How do you get a small helical protein to grip a surface that is oily in one place and polar right beside it? That is the problem posed by our target, a bacterial protein of the peptidoglycan DD-metalloendopeptidase family. The site mixes hydrophobic side chains on a set of strands with arginines, histidines and flanking loops, and any polar group we cover must trade its water for a new partner.

The target sequence is: MRSPSKWAVIAALATTAFLSGLALPTTATNATNSIGAPVWMSPLPGERPLLTGFHPQAKRGSGAPHATHMGVDFLATFGEEIRAPIDGVISFAGTVNEMPIVVLTHHDQLVLRRTTYLPATTDFAIGYPVMQGVNFARVAPRFHCARPCLHWGERIGARYANPMKHLGQAVLLPRFS

We start from this 64-residue minibinder: MERKTDEEVIEAFREYIKKNPGYTPEQLEDAMHILIWLLGPYGGEPNEELEERMKKIIKEHFKQ

Predicted structure:
């Protein structure tokens, strides 16, 4: 017959672990509004000046070529950490014409959504899952603005959208039916 | 940044594909959009003709 104290100690430790409320990651990864849609975080912390806004079409009649801008540029610093605005997967990390770029793919609802970050590098491999608010990349020392900046783009399917629209959304009433 | 013609952007994209043989069609589409924005003669203004030409290059690359 085995000593009952040995088994009682093991059972007590297991019970204590359960009662300590060990939180498995059951917390919702995306914050949600009142209708269950994800609420985005800015990819950079704090209030941050936009250097360039989203303007997908050149202003007509300007007299000089105005480049379109298929995302937004935030004032940033080299090495600054970039956090995921919503849950995603790193789906691209590489260099295009000497510009380092990271892309997240977001499998939320029925749309294929991508967000693009440049200049950015990541230490994570392509395919790495990233939860909302988790740092996944850093601002690289290569930029397209007159000062250090981070370009943040959004594509839904093949078309660019304005990512800033997600940051100011109001809380909606709960749906009851 | 130095602006390029549509033909120069296409040639840059062909070289990019050749140098990056492991990318998926979706990853090459991401690179395509960035390349147009960085180099294109319009500074990223929508250019459906150029995009369709470059998407065709992606398709041909994966047909064998």
């Amino acid at each position: 017959m085995r000593s009952p104290s040995k088994w009682a100690v093991i059972a007590a430790l297991a019970t204590t672990a359960f009662l300590s409320g060990l939180a498995l990651p059951t917390t919702a990864t995306n914050a949600t509004n009142s209708i269950g849609a994800p609420v985005w975080m800015s990819p950079l912390p704090g209030e941050r000046p936009l250097l360039t806004g989203f303007h997908p079409q050149a202003k007509r009649g300007s007299g000089a070529p105005h480049a379109t801008h298929m995302g937004v540029d935030f004032l940033a610093t080299f090495g600054e950490e970039i956090r995921a605005p919503i849950d995603g997967v790193i789906s691209f990390a590489g260099t295009v014409n000497e510009m380092p770029i990271v892309v997240l793919t977001h499998h939320d609802q029925l749309v294929l959504r991508r967000t693009t970050y440049l200049p950015a590098t990541t230490d994570f491999a392509i395919g790495y899952p990233v939860m909302q608010g988790v740092n996944f990349a850093r601002v690289a020392p290569r930029f397209h603005c007159a000062r250090p900046c981070l370009h943040w783009g959004e594509r839904i399917g093949a078309r660019y959208a304005n990512p800033m629209k997600h940051l100011g959304q109001a809380v909606l009433l709960p749906r009851f039916s | 940044m130095e602006r390029k013609t549509d033909e120069e952007v296409i040639e840059a994209f062909r070289e990019y594909i050749k140098k990056n043989p492991g990318y998926t069609p979706e990853q090459l589409e991401d690179a395509m959009h960035i390349l147009i924005w960085l180099l294109g003669p319009y500074g990223g203004e929508p250019n459906e003709e150029l995009e369709e030409r470059m998407k065709k290059i992606i398709k041909e690359h994966f047909k064998q």

The structures here come from prediction, so every effect on binding is a computed estimate, presumably reasonable but never measured.

At the outset, the binder's second helix makes most of the contact. Its A31, I34, L35 and L38 lie across the target's F92, V96, M99 and I101, while its D30 forms salt bridges with the target's R114 and R155. Each round edits the best design so far, which we call the incumbent.

## Round 1: Positions 42 and 61

We begin with Y42D and H61K, and computed binding stays about level. In a binder loop, tyrosine and aspartate alike only graze the target's T68. Position 61, in the third helix, has no lasting contact either way, so there seems little to gain or lose. The starting design remains the incumbent.

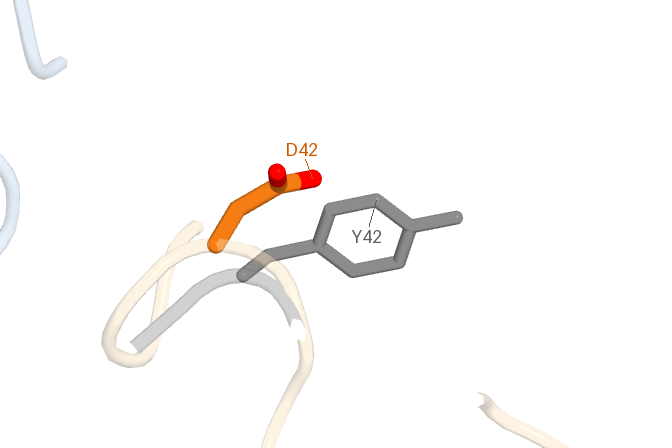
Y42D in the close-up colours of gray for the old side chain, orange for the new and blue for the target, though no target residue is near enough to appear here. Only one of the repeated predictions is pictured each time, with dashes for its possible hydrogen bonds; the text follows the consensus of the predictions, so the two can differ.

## Round 2: Positions 34, 38 and 45

With I34T, L38T and E45Y, computed binding goes down. On the second helix, position 34 trades the target's V96 for F92, and 38 trades M99 for I101. Loop position 45 leaves T68. The whole binder shifts, and its Y16 loses its hold on the target's T95 and V96. Small, polar threonines probably cover this oily patch poorly, but we cannot divide the blame. All three edits are dropped.

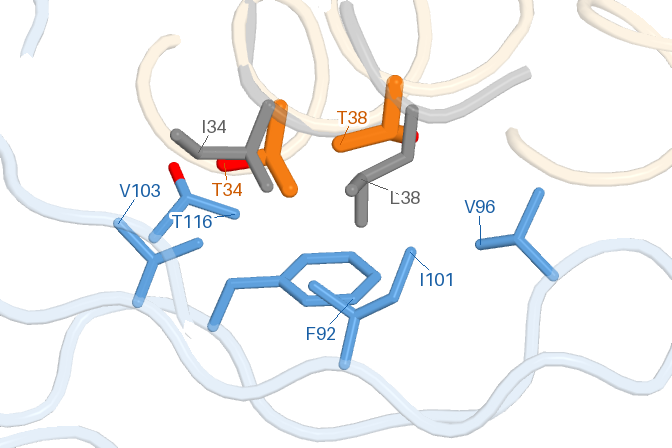
I34T and L38T near the target's F92, V96 and I101, with the old binder laid onto the new pose.

## Round 3: Position 42

Y42D by itself performs much like the incumbent in silico. The aspartate brushes the target's A67 as well as T68, without settling against either. This loop position appears to tolerate very different side chains, and the incumbent stands.

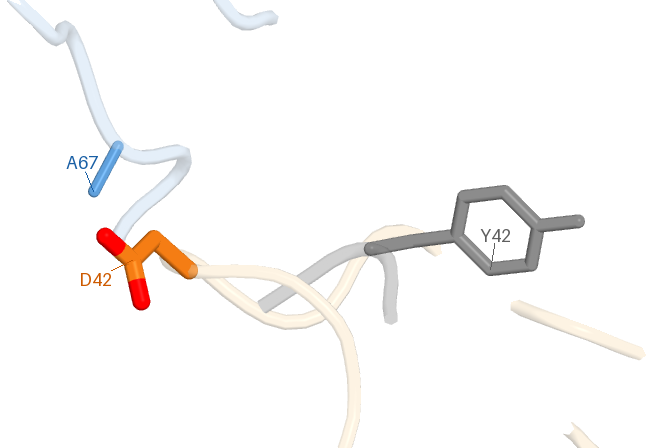
Y42D beside the target's A67, with the old binder laid onto the new pose.

## Round 4: Position 23

Y23Q underperforms in silico. The tyrosine, in the loop before the second helix, rests against the target's F92, whereas glutamine only skims I126. The binder slides, and its Y16 takes up F92 while losing a hydrogen bond to the backbone of the target's T95. The ring may help seat this particular design, and we keep it.

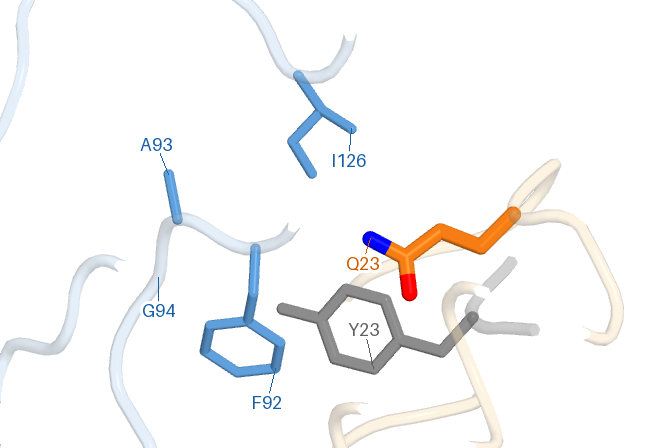
Y23Q with the target's F92, A93, G94 and I126.

## Round 5: Position 33

After H33Y, computed binding is essentially unchanged. Both rings lie against the target's R155 from the second helix. The tyrosine also reaches A158, and its backbone hydrogen-bonds to Y160. Those additions bring no evident benefit, so histidine stays.

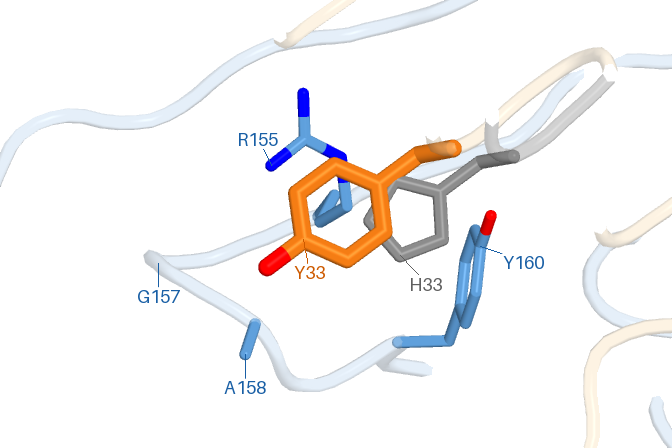
H33Y among the target's R155, A158 and Y160.

## Round 6: Position 37

W37K sends computed binding up. The tryptophan, on the second helix, sits against the target's H69, L118 and H151. Lysine instead hydrogen-bonds to H151 and the backbone of M70, and lies along Y160. A flexible chain with a polar tip may fit this partly polar recess more comfortably than the bulky double ring. This design becomes the incumbent.

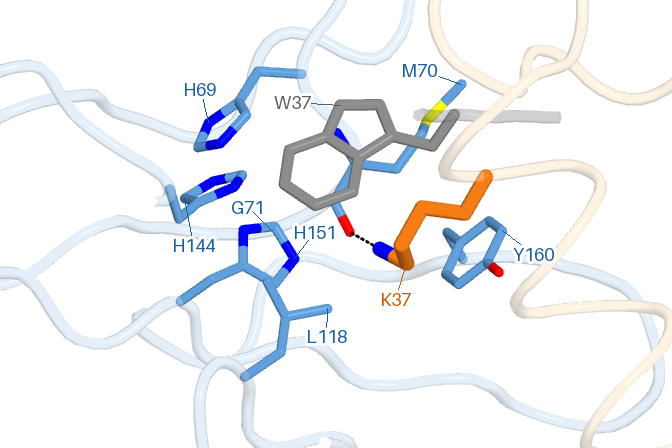
W37K with the target's H69, M70, L118, H151 and Y160.

## Round 7: Position 27

Q27N makes computed binding go down sharply. In the incumbent, this second-helix glutamine only grazes the target's S91, F92 and I126. Asparagine actually looks better locally, touching F92 and hydrogen-bonding to the backbone of S91.

Farther along, though, the binder's K37 loses the target's M70 and Y160, and its H33 loses a backbone hydrogen bond to Y160. Perhaps the shorter side chain makes its contacts at the expense of the rest of the helix. Glutamine stays.

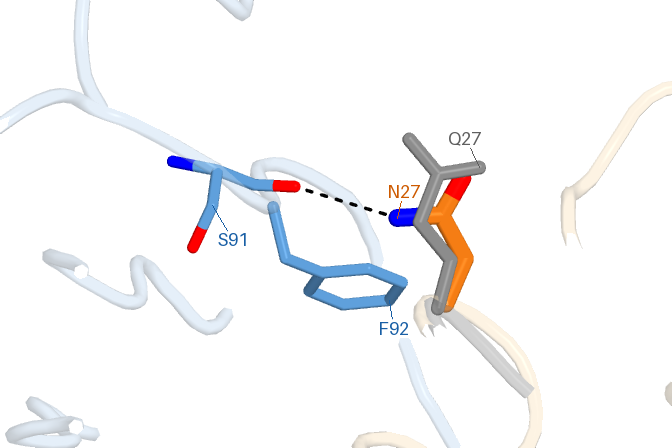
Q27N by the target's S91 and F92, with the old binder laid onto the new pose.

## Round 8: Position 37

K37Y leaves computed binding about where it is. Tyrosine gives up the target's M70 and Y160, but hydrogen-bonds to H69 and H151 and nestles against L118 and H144. So the recess can take a ring, and a positive charge appears unnecessary. With no advantage to the swap, lysine carries on.

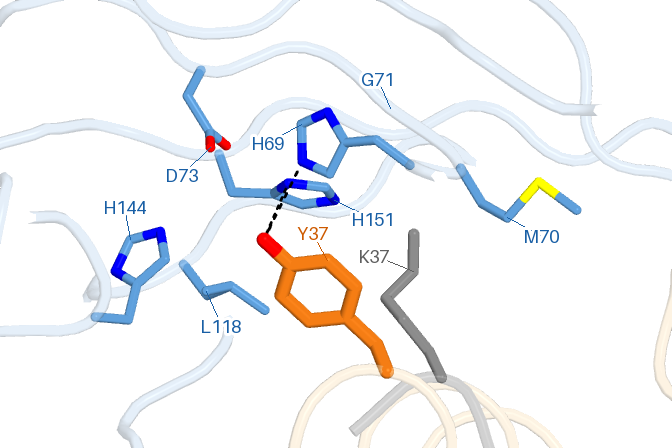
K37Y among the target's H69, M70, L118, H144 and H151.

## Round 9: Position 30

D30T outperforms the incumbent in silico. Notice what this second-helix position surrenders: its salt bridges to the target's R114 and R155. Threonine keeps the contact with F92 and adds V103. A plausible reading is that stripping water from a carboxylate beside these hydrophobic residues costs more than the salt bridges repay. We carry T30 forward.

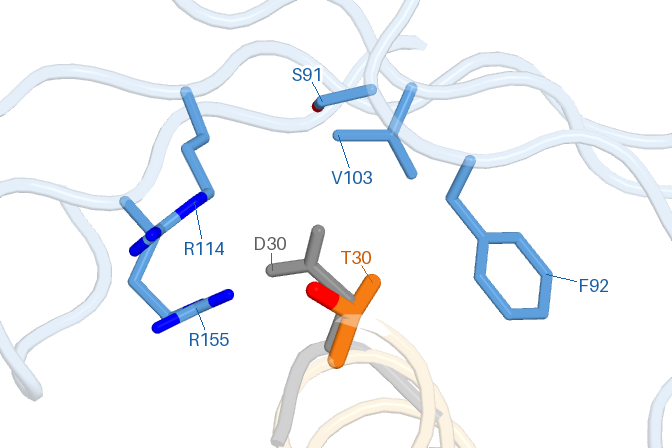
D30T with the target's F92, V103, R114 and R155.

## Round 10: Position 38

With L38V, computed binding drops steeply. The incumbent's leucine presses against the target's V96, while valine merely brushes N97. Valine is still hydrophobic, but it is a carbon shorter and less at home in a helix. Reach probably matters here, and leucine is retained.

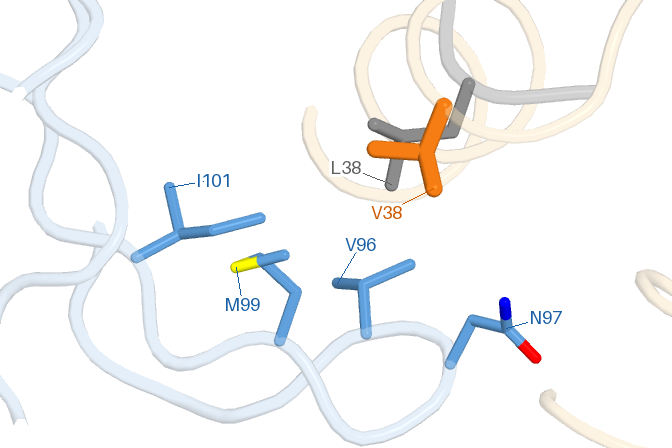
L38V near the target's V96, N97, M99 and I101.

## Round 11: Positions 12, 34 and 42

A12K, I34M and Y42D arrive together, and computed binding goes up. Position 12, on the first helix, goes from no contact to skimming the target's N97. Methionine at 34 keeps V96 and I101 and exchanges F92 for T116. Position 42 loses a backbone hydrogen bond that it had been making to T68.

Methionine's flexible fit is a tempting explanation, since Y42D was neutral earlier, but nothing isolates it. All three edits enter the incumbent.

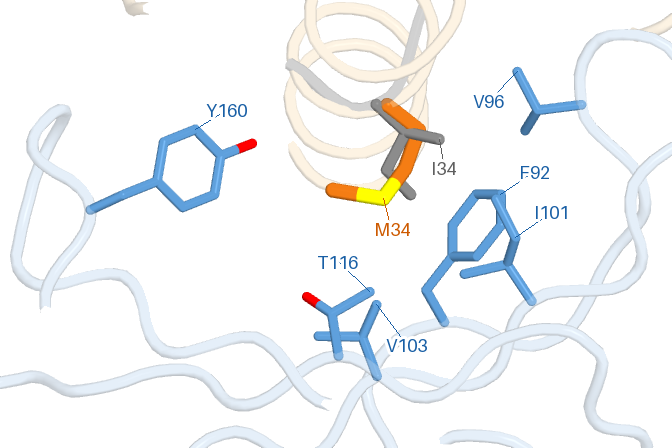
I34M with the target's F92, V96, I101 and T116.

## Round 12: Positions 3, 16 and 35

The combination of R3E, Y16M and L35E underperforms badly in silico. Position 3 stays clear of the target. On the first helix, Y16 touches the target's V96 and hydrogen-bonds to the backbone of T95, and methionine does neither. On the second, glutamate all but loses the contact L35 makes with V96. Uncovering that valine and putting a charge beside it could both be costly. None of these edits is kept.

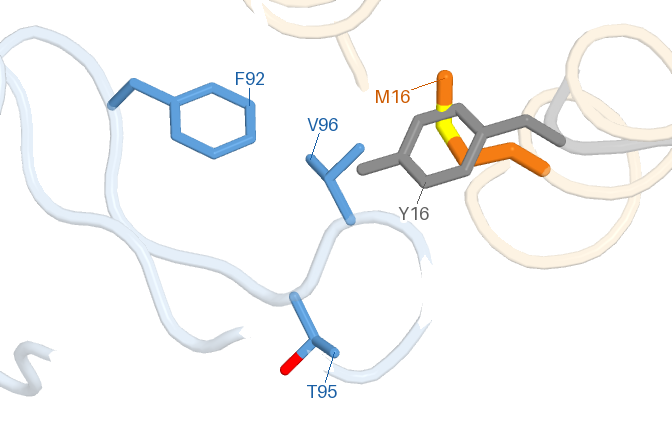
Y16M by the target's F92, T95 and V96.

## Round 13: Positions 37 and 45

K37M with E45Q outperforms the incumbent in silico. Methionine drops the lysine's hydrogen bonds and lies against the target's M70 and Y160. Glutamine, in the following loop, keeps M70 and adds P56. Elsewhere, the binder's Y23 and G43 gain hydrogen bonds to the target's A93 and T68, and its E51 pairs with R155.

Both edits remove a charge, which may make this edge easier to bury, though we cannot credit either alone. The pair is adopted.

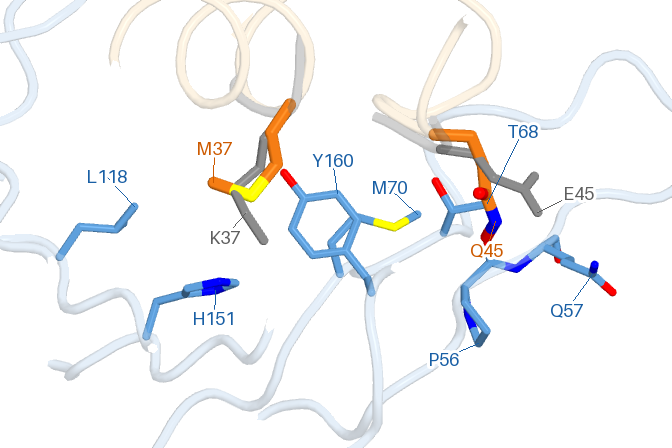
K37M and E45Q with the target's P56, M70, H151 and Y160.

## Round 14: Positions 23 and 25

Y23Q and P25A together make no real difference to computed binding. Glutamine loses the hydrogen bond to the target's A93 backbone and only grazes F92. Position 25, early in the second helix, touches nothing steadily either way.

Why is Y23Q tolerated now, when it was costly before? The binder's Q27 moves onto F92 and may compensate, but the background has also changed and P25A comes along. The incumbent holds.

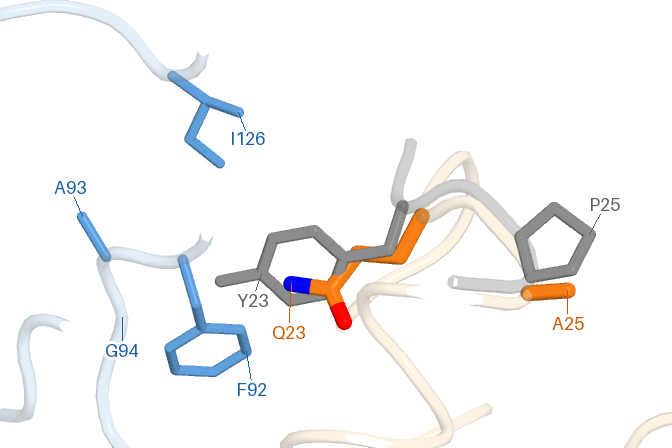
Y23Q and P25A, shown with the target's F92, A93 and I126.

## Round 15: Position 34

M34L matches the incumbent in silico, or nearly so. Leucine keeps the target's V96 and I101 and takes F92 in place of T116. This suggests that a sizeable hydrophobic side chain serves here, with no special need for methionine or the T116 contact. M34 stays.

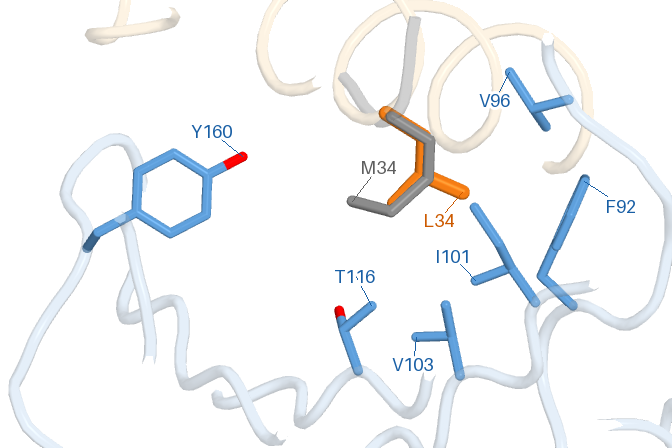
M34L among the target's F92, V96, I101 and T116.

## Round 16: Position 38

For L38E, computed binding goes far down. Glutamate abandons the target's V96 and makes only glancing contact with N97 and L118, while the binder's Y23 and T30 lose contacts too. Alongside the valine result, this suggests that the position needs both length and hydrophobicity. We keep leucine.

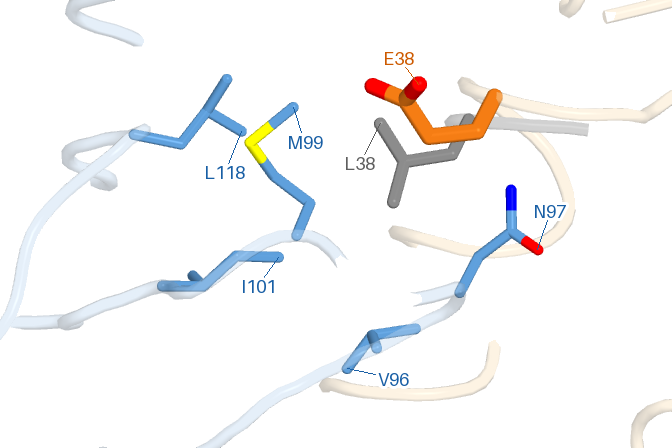
L38E near the target's V96, N97 and L118.

## Round 17: Positions 31, 34 and 43

A31Y, M34N and G43Q together underperform by a wide margin in silico. On the second helix, tyrosine extends from the target's F92 to V96, while the binder's Y16 and Y23 lose their places on those residues, possibly crowded out. Asparagine puts a polar amide against V96 and I101. In the loop, glutamine loses the glycine's backbone hydrogen bond to T68. Any of these could hurt, and all are set aside.

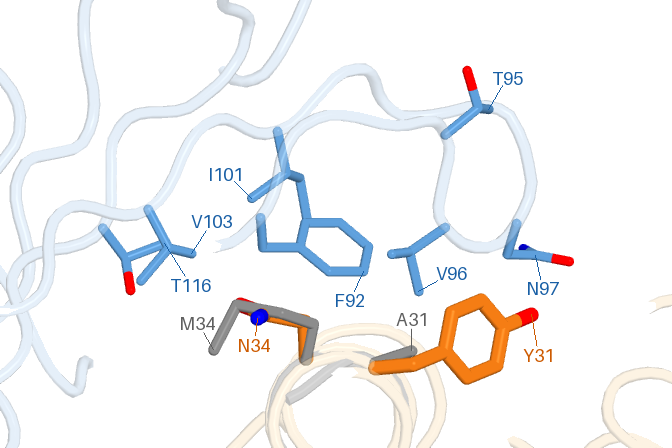
A31Y and M34N with the target's F92, V96, I101 and T116.

## Round 18: Positions 25 and 51

With P25A and E51R, computed binding holds roughly steady. Position 25 again stays off the target. On the third helix, arginine gives up the salt bridge to the target's R155 and touches A158 instead. Since even reversing the charge is tolerated, that bridge probably contributes little. The incumbent is unchanged.

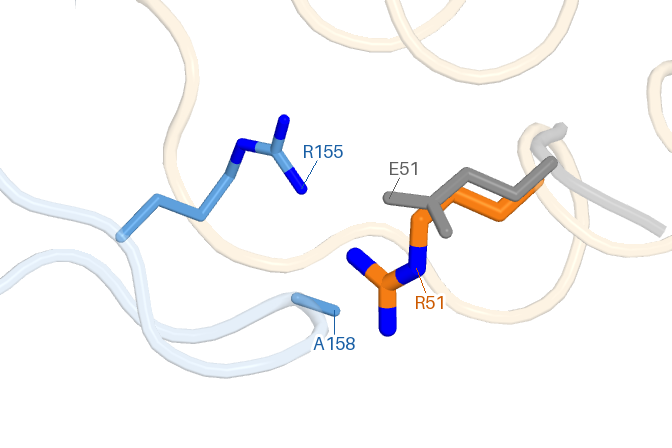
E51R beside the target's R155 and A158.

## What this target wants

The best design is the one from round 13, carrying A12K, D30T, I34M, W37M, Y42D and E45Q relative to the start. It far outperforms the starting design in silico, and its interface is predicted with confidence.

Its sequence is: MERKTDEEVIEKFREYIKKNPGYTPEQLETAMHMLIMLLGPDGGQPNEELEERMKKIIKEHFKQ

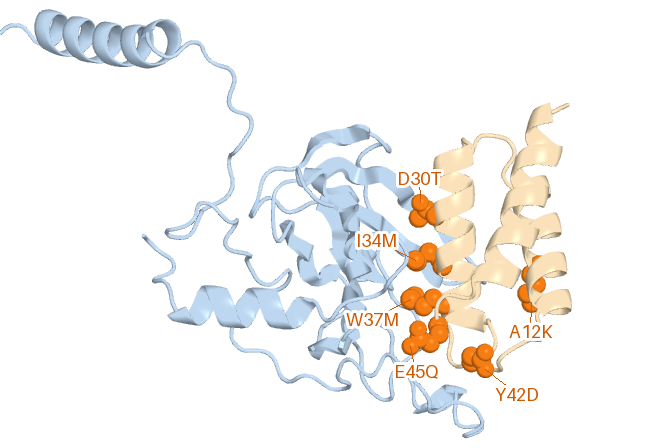
The final complex, with the target in pale blue, the binder in pale orange and side chains that differ from the start as orange spheres.

The predictions favor a helix that covers the target's F92, V96, I101 and V103 with largely hydrophobic side chains. On the binder, that means leucine at 38, methionine or leucine at 34, and threonine over aspartate at 30. Y16, A31 and L35 look worth preserving, although each was only changed in company. Position 27 prefers glutamine to asparagine, while the value of Y23 depends on context.

Toward the target's M70 and Y160, lysine and tyrosine serve about equally at binder position 37, and the best predicted arrangement is methionine there with glutamine at 45. Positions 25, 33, 42, 51 and 61 tolerate the changes tried.

What the predictions discourage is shortening or charging position 38 and, more tentatively, putting polar side chains at 34 and 35 or bulk at 31. At this site, they reward a well-covered hydrophobic patch more reliably than an extra hydrogen bond or salt bridge.